A tyrosine, offering both an aromatic face and a hydroxyl group, sits on a helix of the bacterial DNA-binding transcriptional regulator BolA. That helix, the loop after it and the following strand form the target site for a 75-residue minibinder.

Target sequence: MTVQQEIQQELACAFAPQLLEVVNESHQHSVPANSETHFKVVLVSERFEGQRKVARHQQVYAVLADQLAGPVHALALHTYTGAEWQARQQAAPASPACHGGSNAAQG

Starting binder sequence: QLPVIVIENDAPIVITNVTEDNTVTLRDERTGETVTITARKGQPDTVRIRDDGDNTIDILAIVRGDKIWIDIIRN

Folding the sequences together gives this model.
Amino acid sequence: MTVQQEIQQELACAFAPQLLEVVNESHQHSVPANSETHFKVVLVSERFEGQRKVARHQQVYAVLADQLAGPVHALALHTYTGAEWQARQQAAPASPACHGGSNAAQG
Amino acid sequence: QLPVIVIENDAPIVITNVTEDNTVTLRDERTGETVTITARKGQPDTVRIRDDGDNTIDILAIVRGDKIWIDIIRN
Repeated sequence: MTVQQEIQQELACAFAPQLLEVVNESHQHSVPANSETHFKVVLVSERFEGQRKVARHQQVYAVLADQLAGPVHALALHTYTGAEWQARQQAAPASPACHGGSNAAQG
Repeated sequence: QLPVIVIENDAPIVITNVTEDNTVTLRDERTGETVTITARKGQPDTVRIRDDGDNTIDILAIVRGDKIWIDIIRN
């Protein structure tokens, strides 16, 4: 299993997320090709309800202990409840001007 | 000597020093104030500083493997 797949499996199992995005960003850094050292994680879970961000991040560090001790050198971690995620999606709507340029429907 | 890994949040906090005992000094670039935190393998240590208004920034330090992880969490 790749490091990315391990992270995805561990977080999916531990948090039952509504949304989980695990992105290998190693290519944005001066590292060997095919490195798996730099990751961004977006994790949306109702299990974070009532928890401060520090508590959420502590849980993630416990779940990913092996990956953080080993191959992972950088992690961008973004945790949300469902409500926080929904509020974030509404924070910067596109301008309503200039029709024709808007992508109202997605395929 | 351990490499320090900072988990990126949009906070005006920078690391200014790391000791051999894994004590990390951070500075708030807005105020010039400093805070220290010691990273260890077991329970993470945390410190809190003031952000804007009633908001806080939590700083978490932990050792995993041969790395110090610093997480700067804007609340």

All structures and binding changes here are computational predictions, not observations.

At the start, binder I7 and L60 lie against that tyrosine, target Y61, and binder D71 hydrogen-bonds to it and to target H57. Each mutant carries substitutions in the binder and is compared with the running best, initially the starting design.

What happens with I to N at position 5, D to W at position 58 and G to L at position 65?

The mutant ranks far worse and cannot be placed reliably on the target. Binder I5, on the first strand, rests against target H73, while D58 and G65 only graze the site. Losing that nonpolar contact may hurt, as may the added bulk at the edges.

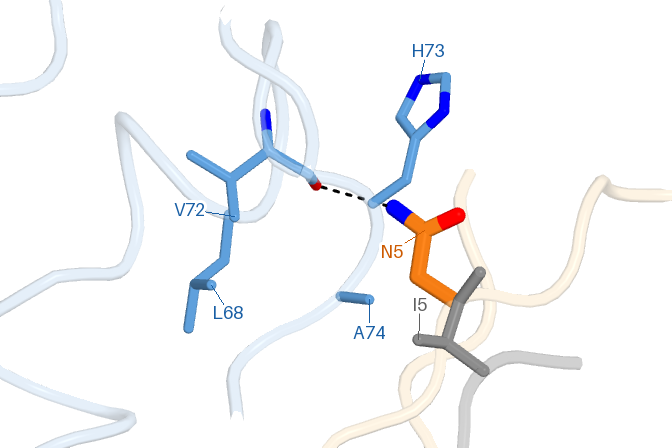
I to N at position 5 near target V72 and H73, with the old side chain gray, the new one orange and target residues blue. The close-ups each come from a single predicted structure, whose polar contacts are dashed; the discussion ignores those that don't recur across predictions.

How about N to T at position 9 with K to H at position 67?

The modelled interface deteriorates sharply, leaving no dependable pose. Binder N9 hardly reaches the target, but K67, on strand 7, hydrogen-bonds to the backbone of target L68, A69, G70 and V72. Lysine's long, positive side chain suits the carbonyls exposed at a helix end, and histidine probably cannot imitate it.

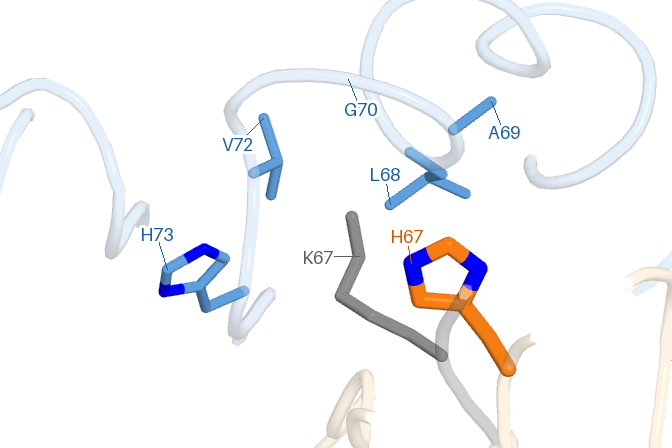
K to H at position 67, beside target L68, A69, G70 and V72.

What follows from I to F at position 5, N to V at position 9 and K to M at position 67?

This mutant also ranks far worse, and its placement is uncertain. Methionine has much of lysine's length but cannot donate hydrogen bonds to the target backbone. Phenylalanine might also crowd target H73.

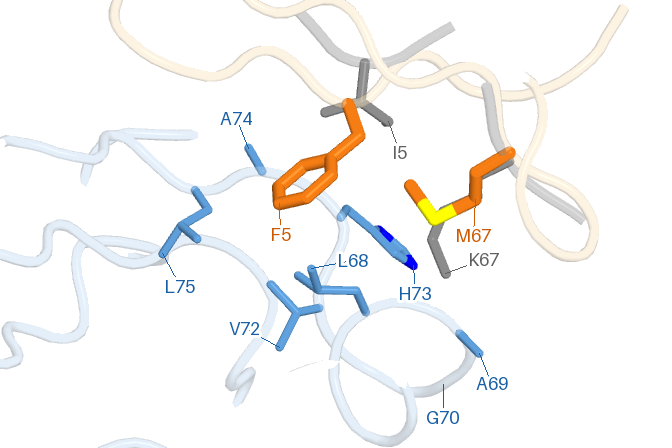
I to F at position 5 and K to M at position 67, with target L68, V72 and H73.

What do T to I at position 23, P to N at position 44 and W to F at position 69 do?

Together they rank worse. Binder W69, on strand 7, covers target L68, V72, H73 and A74, whereas the smaller phenylalanine meets Y61 and L68. Binder position 44 loses a faint touch on target Q58, and position 23 stays outside the interface. Reduced coverage is one possible cause.

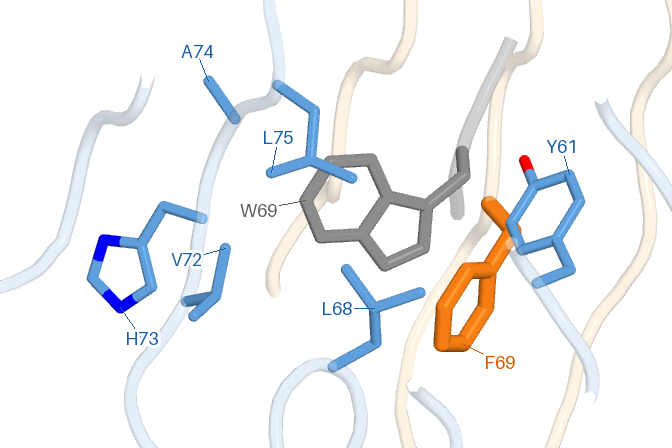
W to F at position 69, among target Y61, L68, H73 and A74.

And P to Y at position 44, G to F at position 65 and K to I at position 67?

The modelled interface deteriorates greatly, with no trustworthy pose to inspect. Two binder loops gain large rings, while isoleucine cannot make lysine's hydrogen bonds. Either change could be responsible.

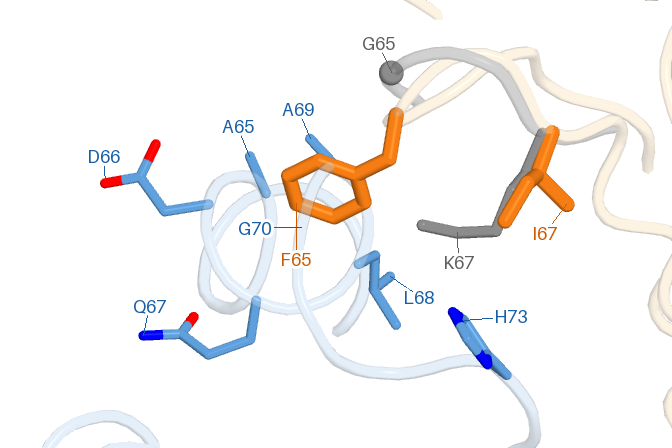
K to I at position 67 and G to F at position 65, laid onto the earlier pose near target A65, L68 and A69.

How does R to V at position 64 fare with K to L at position 67?

The pair ranks worse. On strand 6, valine keeps arginine's packing against target A65, L68 and A69. Leucine, however, merely brushes target L68, so the vanished backbone hydrogen bonds are the likelier cost.

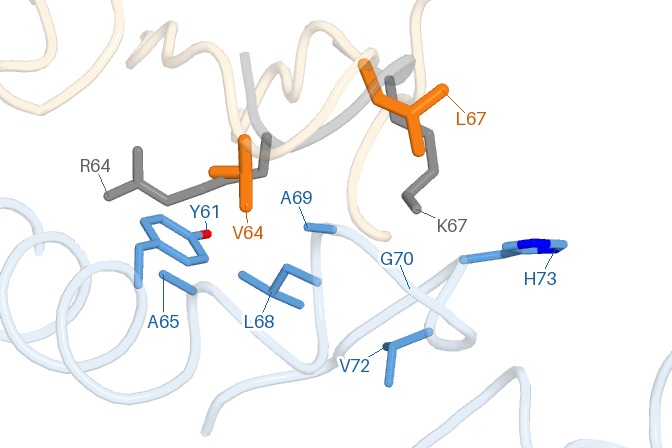
R to V at position 64 and K to L at position 67, facing target A65, L68 and A69.

What comes of I to M at position 5, I to R at position 7 and L to E at position 60?

The mutant ranks far worse, and no reliable complex emerges. In the running best, binder I7 contacts target Y61 and L75, and binder L60 lies on target V54, Q58 and Y61. Burying charges against this largely nonpolar surface is probably costly.

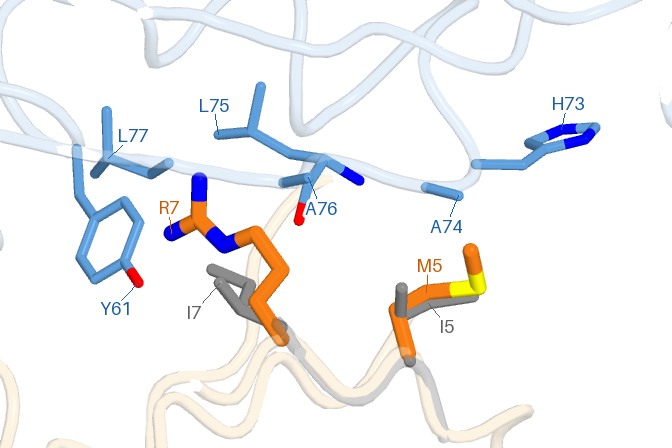
I to R at position 7 and I to M at position 5, overlaid on the earlier pose near target Y61, H73 and L75.

What about I to F at position 7 with K to Y at position 67?

Again the modelled interface deteriorates severely, and the pose is unresolved. Phenylalanine stays nonpolar but changes the shape presented to target Y61 and L75. Tyrosine's hydroxyl is presumably a poor replacement for lysine's charged tip.

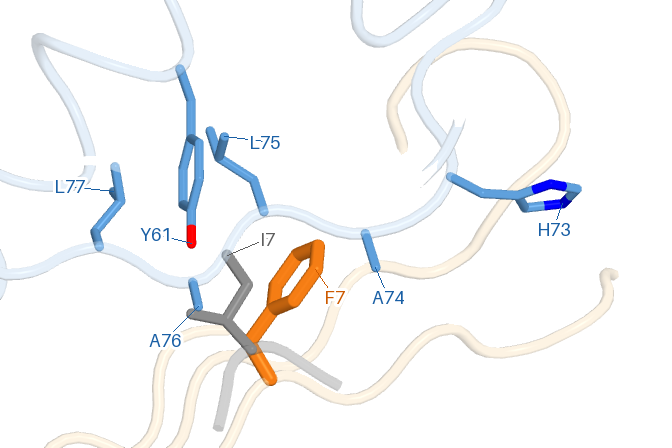
I to F at position 7, near target Y61 and L75.

Where do V to T at position 14 and P to M at position 44 lead?

The modelled interface improves, and this mutant becomes the running best. Where the binder's loop proline only skims target Q58, flexible methionine lies along Q58, Y61 and A62. Binder R64 and W69 also gain hydrogen bonds to the backbone of target Y61 and L68, respectively. Position 14 makes no lasting contact, so methionine is the likelier contributor, though it is not tested alone.

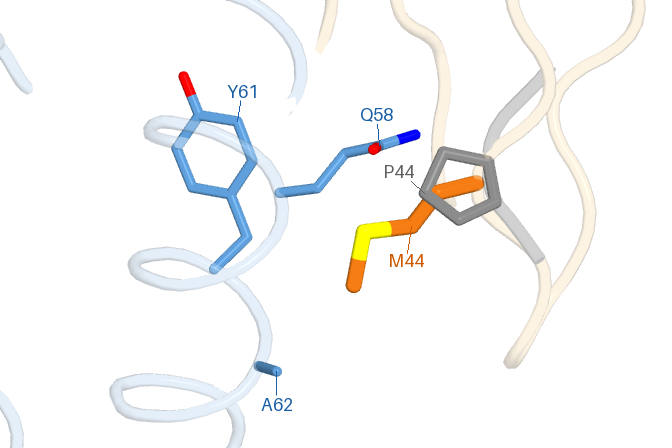
P to M at position 44, alongside target Q58, Y61 and A62.

What is the effect of I to W at position 7 and E to N at position 8?

The mutant ranks far worse than the new running best. Tryptophan keeps target Y61 but trades L75 for L68, and binder position 8 loses a backbone hydrogen bond to target L75 and its packing on A76. Hydrogen bonds from binder R64, W69 and R74 disappear too, suggesting that the binder shifts as a whole.

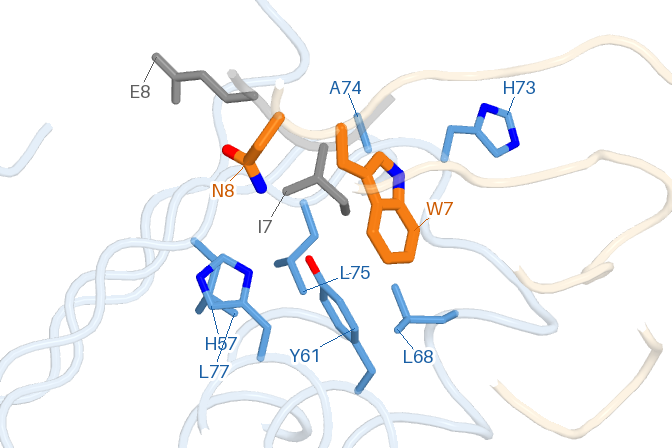
I to W at position 7 and E to N at position 8, with target Y61, L68 and L75.

How do I to S at position 7, L to T at position 60 and K to L at position 67 compare?

They rank far worse, without a credible pose. Small polar side chains replace nonpolar neighbours of target Y61, and lysine's amino group is gone, which probably undermines packing and hydrogen bonding at once.

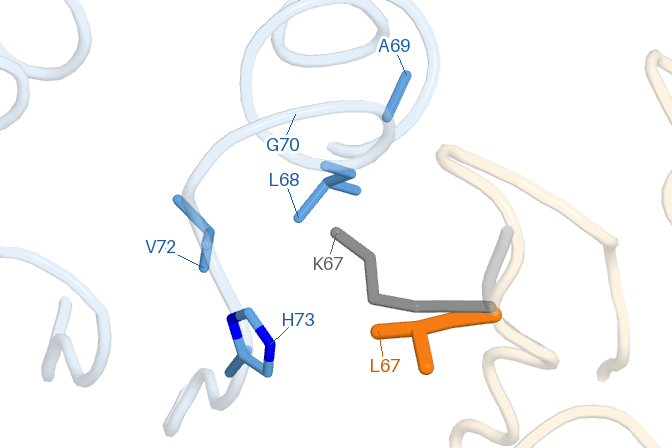
K to L at position 67, set onto the earlier pose beside target L68, G70 and V72.

What happens with A to K at position 11, I to V at position 62 and W to F at position 69?

This mutant ranks better and is carried forward as the running best. Binder V62, on strand 6, makes a contact with target Y61 that isoleucine lacks. Binder F69 keeps target L68 and H73 but gives up tryptophan's hydrogen bond and wider coverage, while binder K11 stays clear of the target.

Elsewhere, binder M44 gains a backbone hydrogen bond to target Q58, and binder T46 and L60 reach target V54 and H57, respectively. Binder E8 loses its bond to target L75, so the binder seems to settle toward the helix. Since F69 also appears in a mutant that ranks worse, its own contribution is unclear.

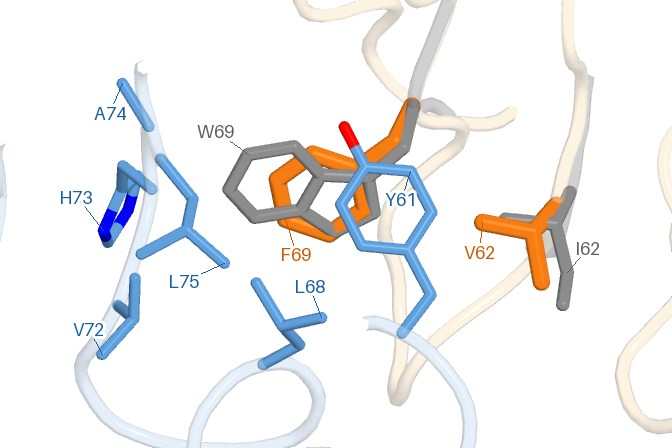
W to F at position 69 and I to V at position 62, near target Y61, L68 and H73.

What do V to I at position 63 and I to L at position 68 bring?

The modelled interface deteriorates. Neither strand position holds a target contact before or after, yet binder R74 loses its backbone hydrogen bond to target K53. Altered packing within the binder may be responsible.

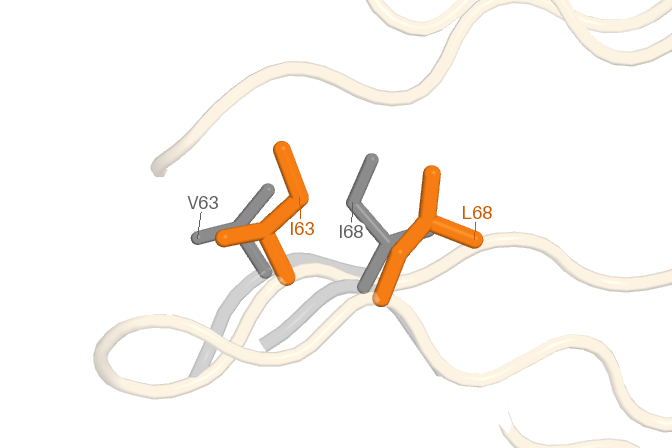
V to I at position 63 and I to L at position 68, with no target residue close enough to draw.

And T to D at position 16, D to H at position 28 and Q to E at position 43?

The result ranks worse. None of these residues steadily touches the target, but binder M44, next to position 43, slips off target Y61. The effect appears indirect.

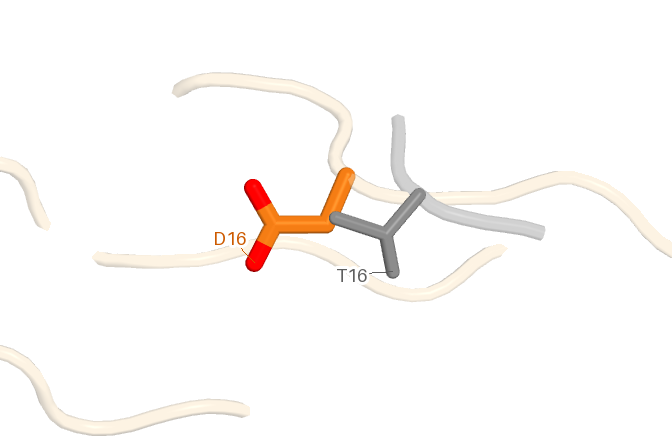
T to D at position 16, with no target residue in range.

What about T to D at position 16, N to G at position 17 and E to P at position 29?

This combination ranks worse as well. All three positions lie outside the interface, and the contacts do not explain the result.

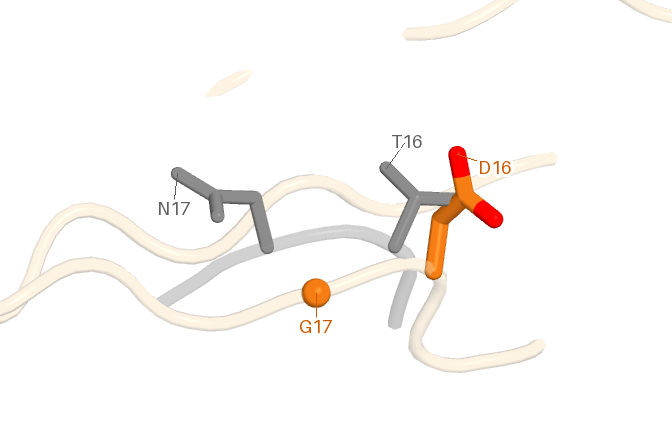
T to D at position 16 and N to G at position 17, with no target residue nearby.

How does T to D at position 16 fare with D to S at position 45 and R to D at position 50?

The modelled interface deteriorates markedly. These positions have no stable target contacts, although binder M44 loses its backbone hydrogen bond to target Q58. Its loop may be disturbed, but the contacts hardly account for so large a drop.

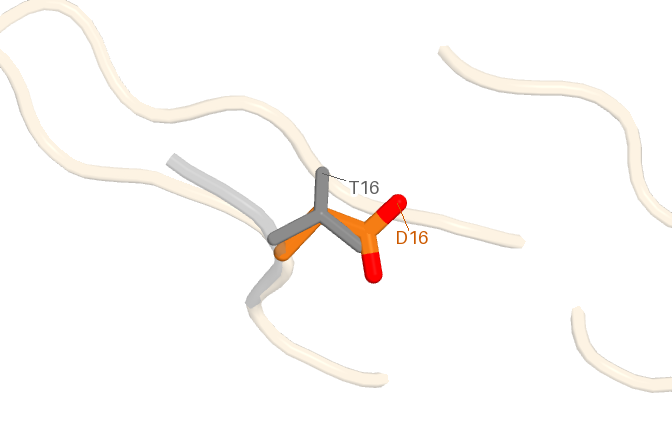
T to D at position 16, too far from the target for its residues to appear.

What follows from Q to E at position 43, V to A at position 47 and I to L at position 68?

The mutant ranks far worse. Again the substituted residues stay off the target, but binder M44 loses its hydrogen bond to target Q58 and binder T46 leaves target V54. A smaller side chain at position 47 may support strand 5 and its preceding loop less well.

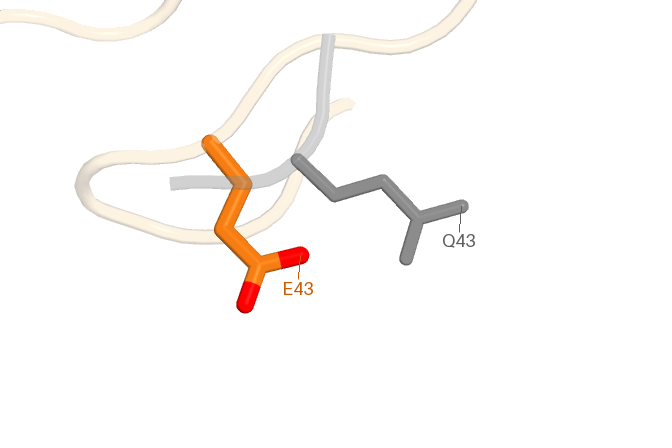
Q to E at position 43, with no target residue near enough to show.

What comes of I to E at position 7, E to D at position 8 and M to L at position 44?

The modelled interface deteriorates. Leucine preserves methionine's contacts, and binder T46 and F69 even gain packing on target Q58 and Y61, respectively. However, position 7 exchanges target Y61 for A76, and position 8 loses its faint contacts. Replacing a nonpolar neighbour of the tyrosine with a charge is a plausible cause.

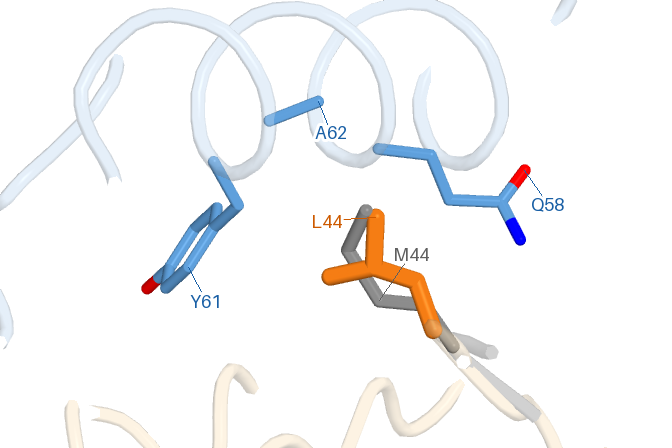
M to L at position 44, beside target Q58, Y61 and A62.

Where do M to V at position 44, K to Q at position 67 and I to L at position 73 lead?

They rank far worse. Glutamine still bonds to the backbone of target L68 and V72 and adds packing on H73, but misses G70 and lacks a charge. Valine falls short of target A62, and binder L60 loses target H57, while leucine at position 73 keeps isoleucine's contacts. Several small losses may add up.

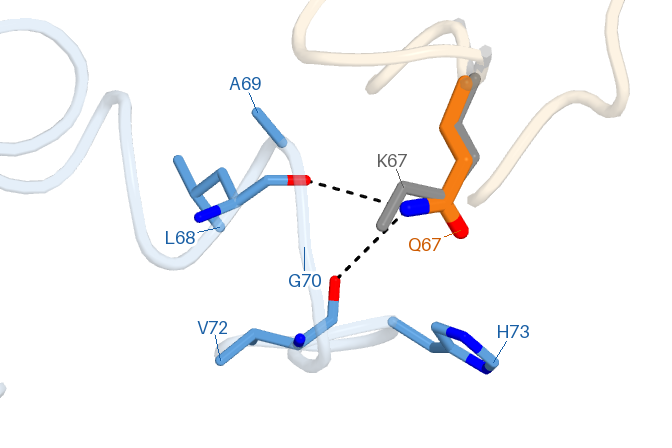
K to Q at position 67, with target L68, G70, V72 and H73.

Which design is best overall?

It combines A to K at position 11, V to T at position 14, P to M at position 44, I to V at position 62 and W to F at position 69. It ranks far better than the start, and its interface is predicted with confidence.

Final binder sequence: QLPVIVIENDKPITITNVTEDNTVTLRDERTGETVTITARKGQMDTVRIRDDGDNTIDILAVVRGDKIFIDIIRN

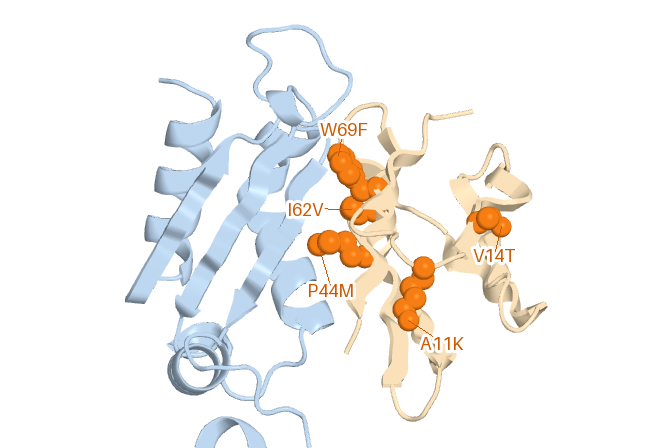
The final complex, with the target pale blue, the binder pale orange and side chains that differ from the start as orange spheres.

What does BolA want from a binder?

The predictions favor medium-sized nonpolar side chains around target Y61, supplied by binder I7, M44, L60 and V62, with binder D71 hydrogen-bonding to target H57 and Y61. At the helix end, they favor binder K67 for bonding to the target backbone, supported by R64 and an aromatic ring at position 69. Binder I5 covers target H73, and binder I73 covers target K53, V54 and H57.

They disfavor replacing binder K67, putting polar or charged residues at positions 7 and 60, and placing large rings at position 7, although all of this evidence comes from combined substitutions. They also favor care outside the interface, particularly around binder positions 43 to 50, where substitutions can coincide with lost contacts without touching the target themselves.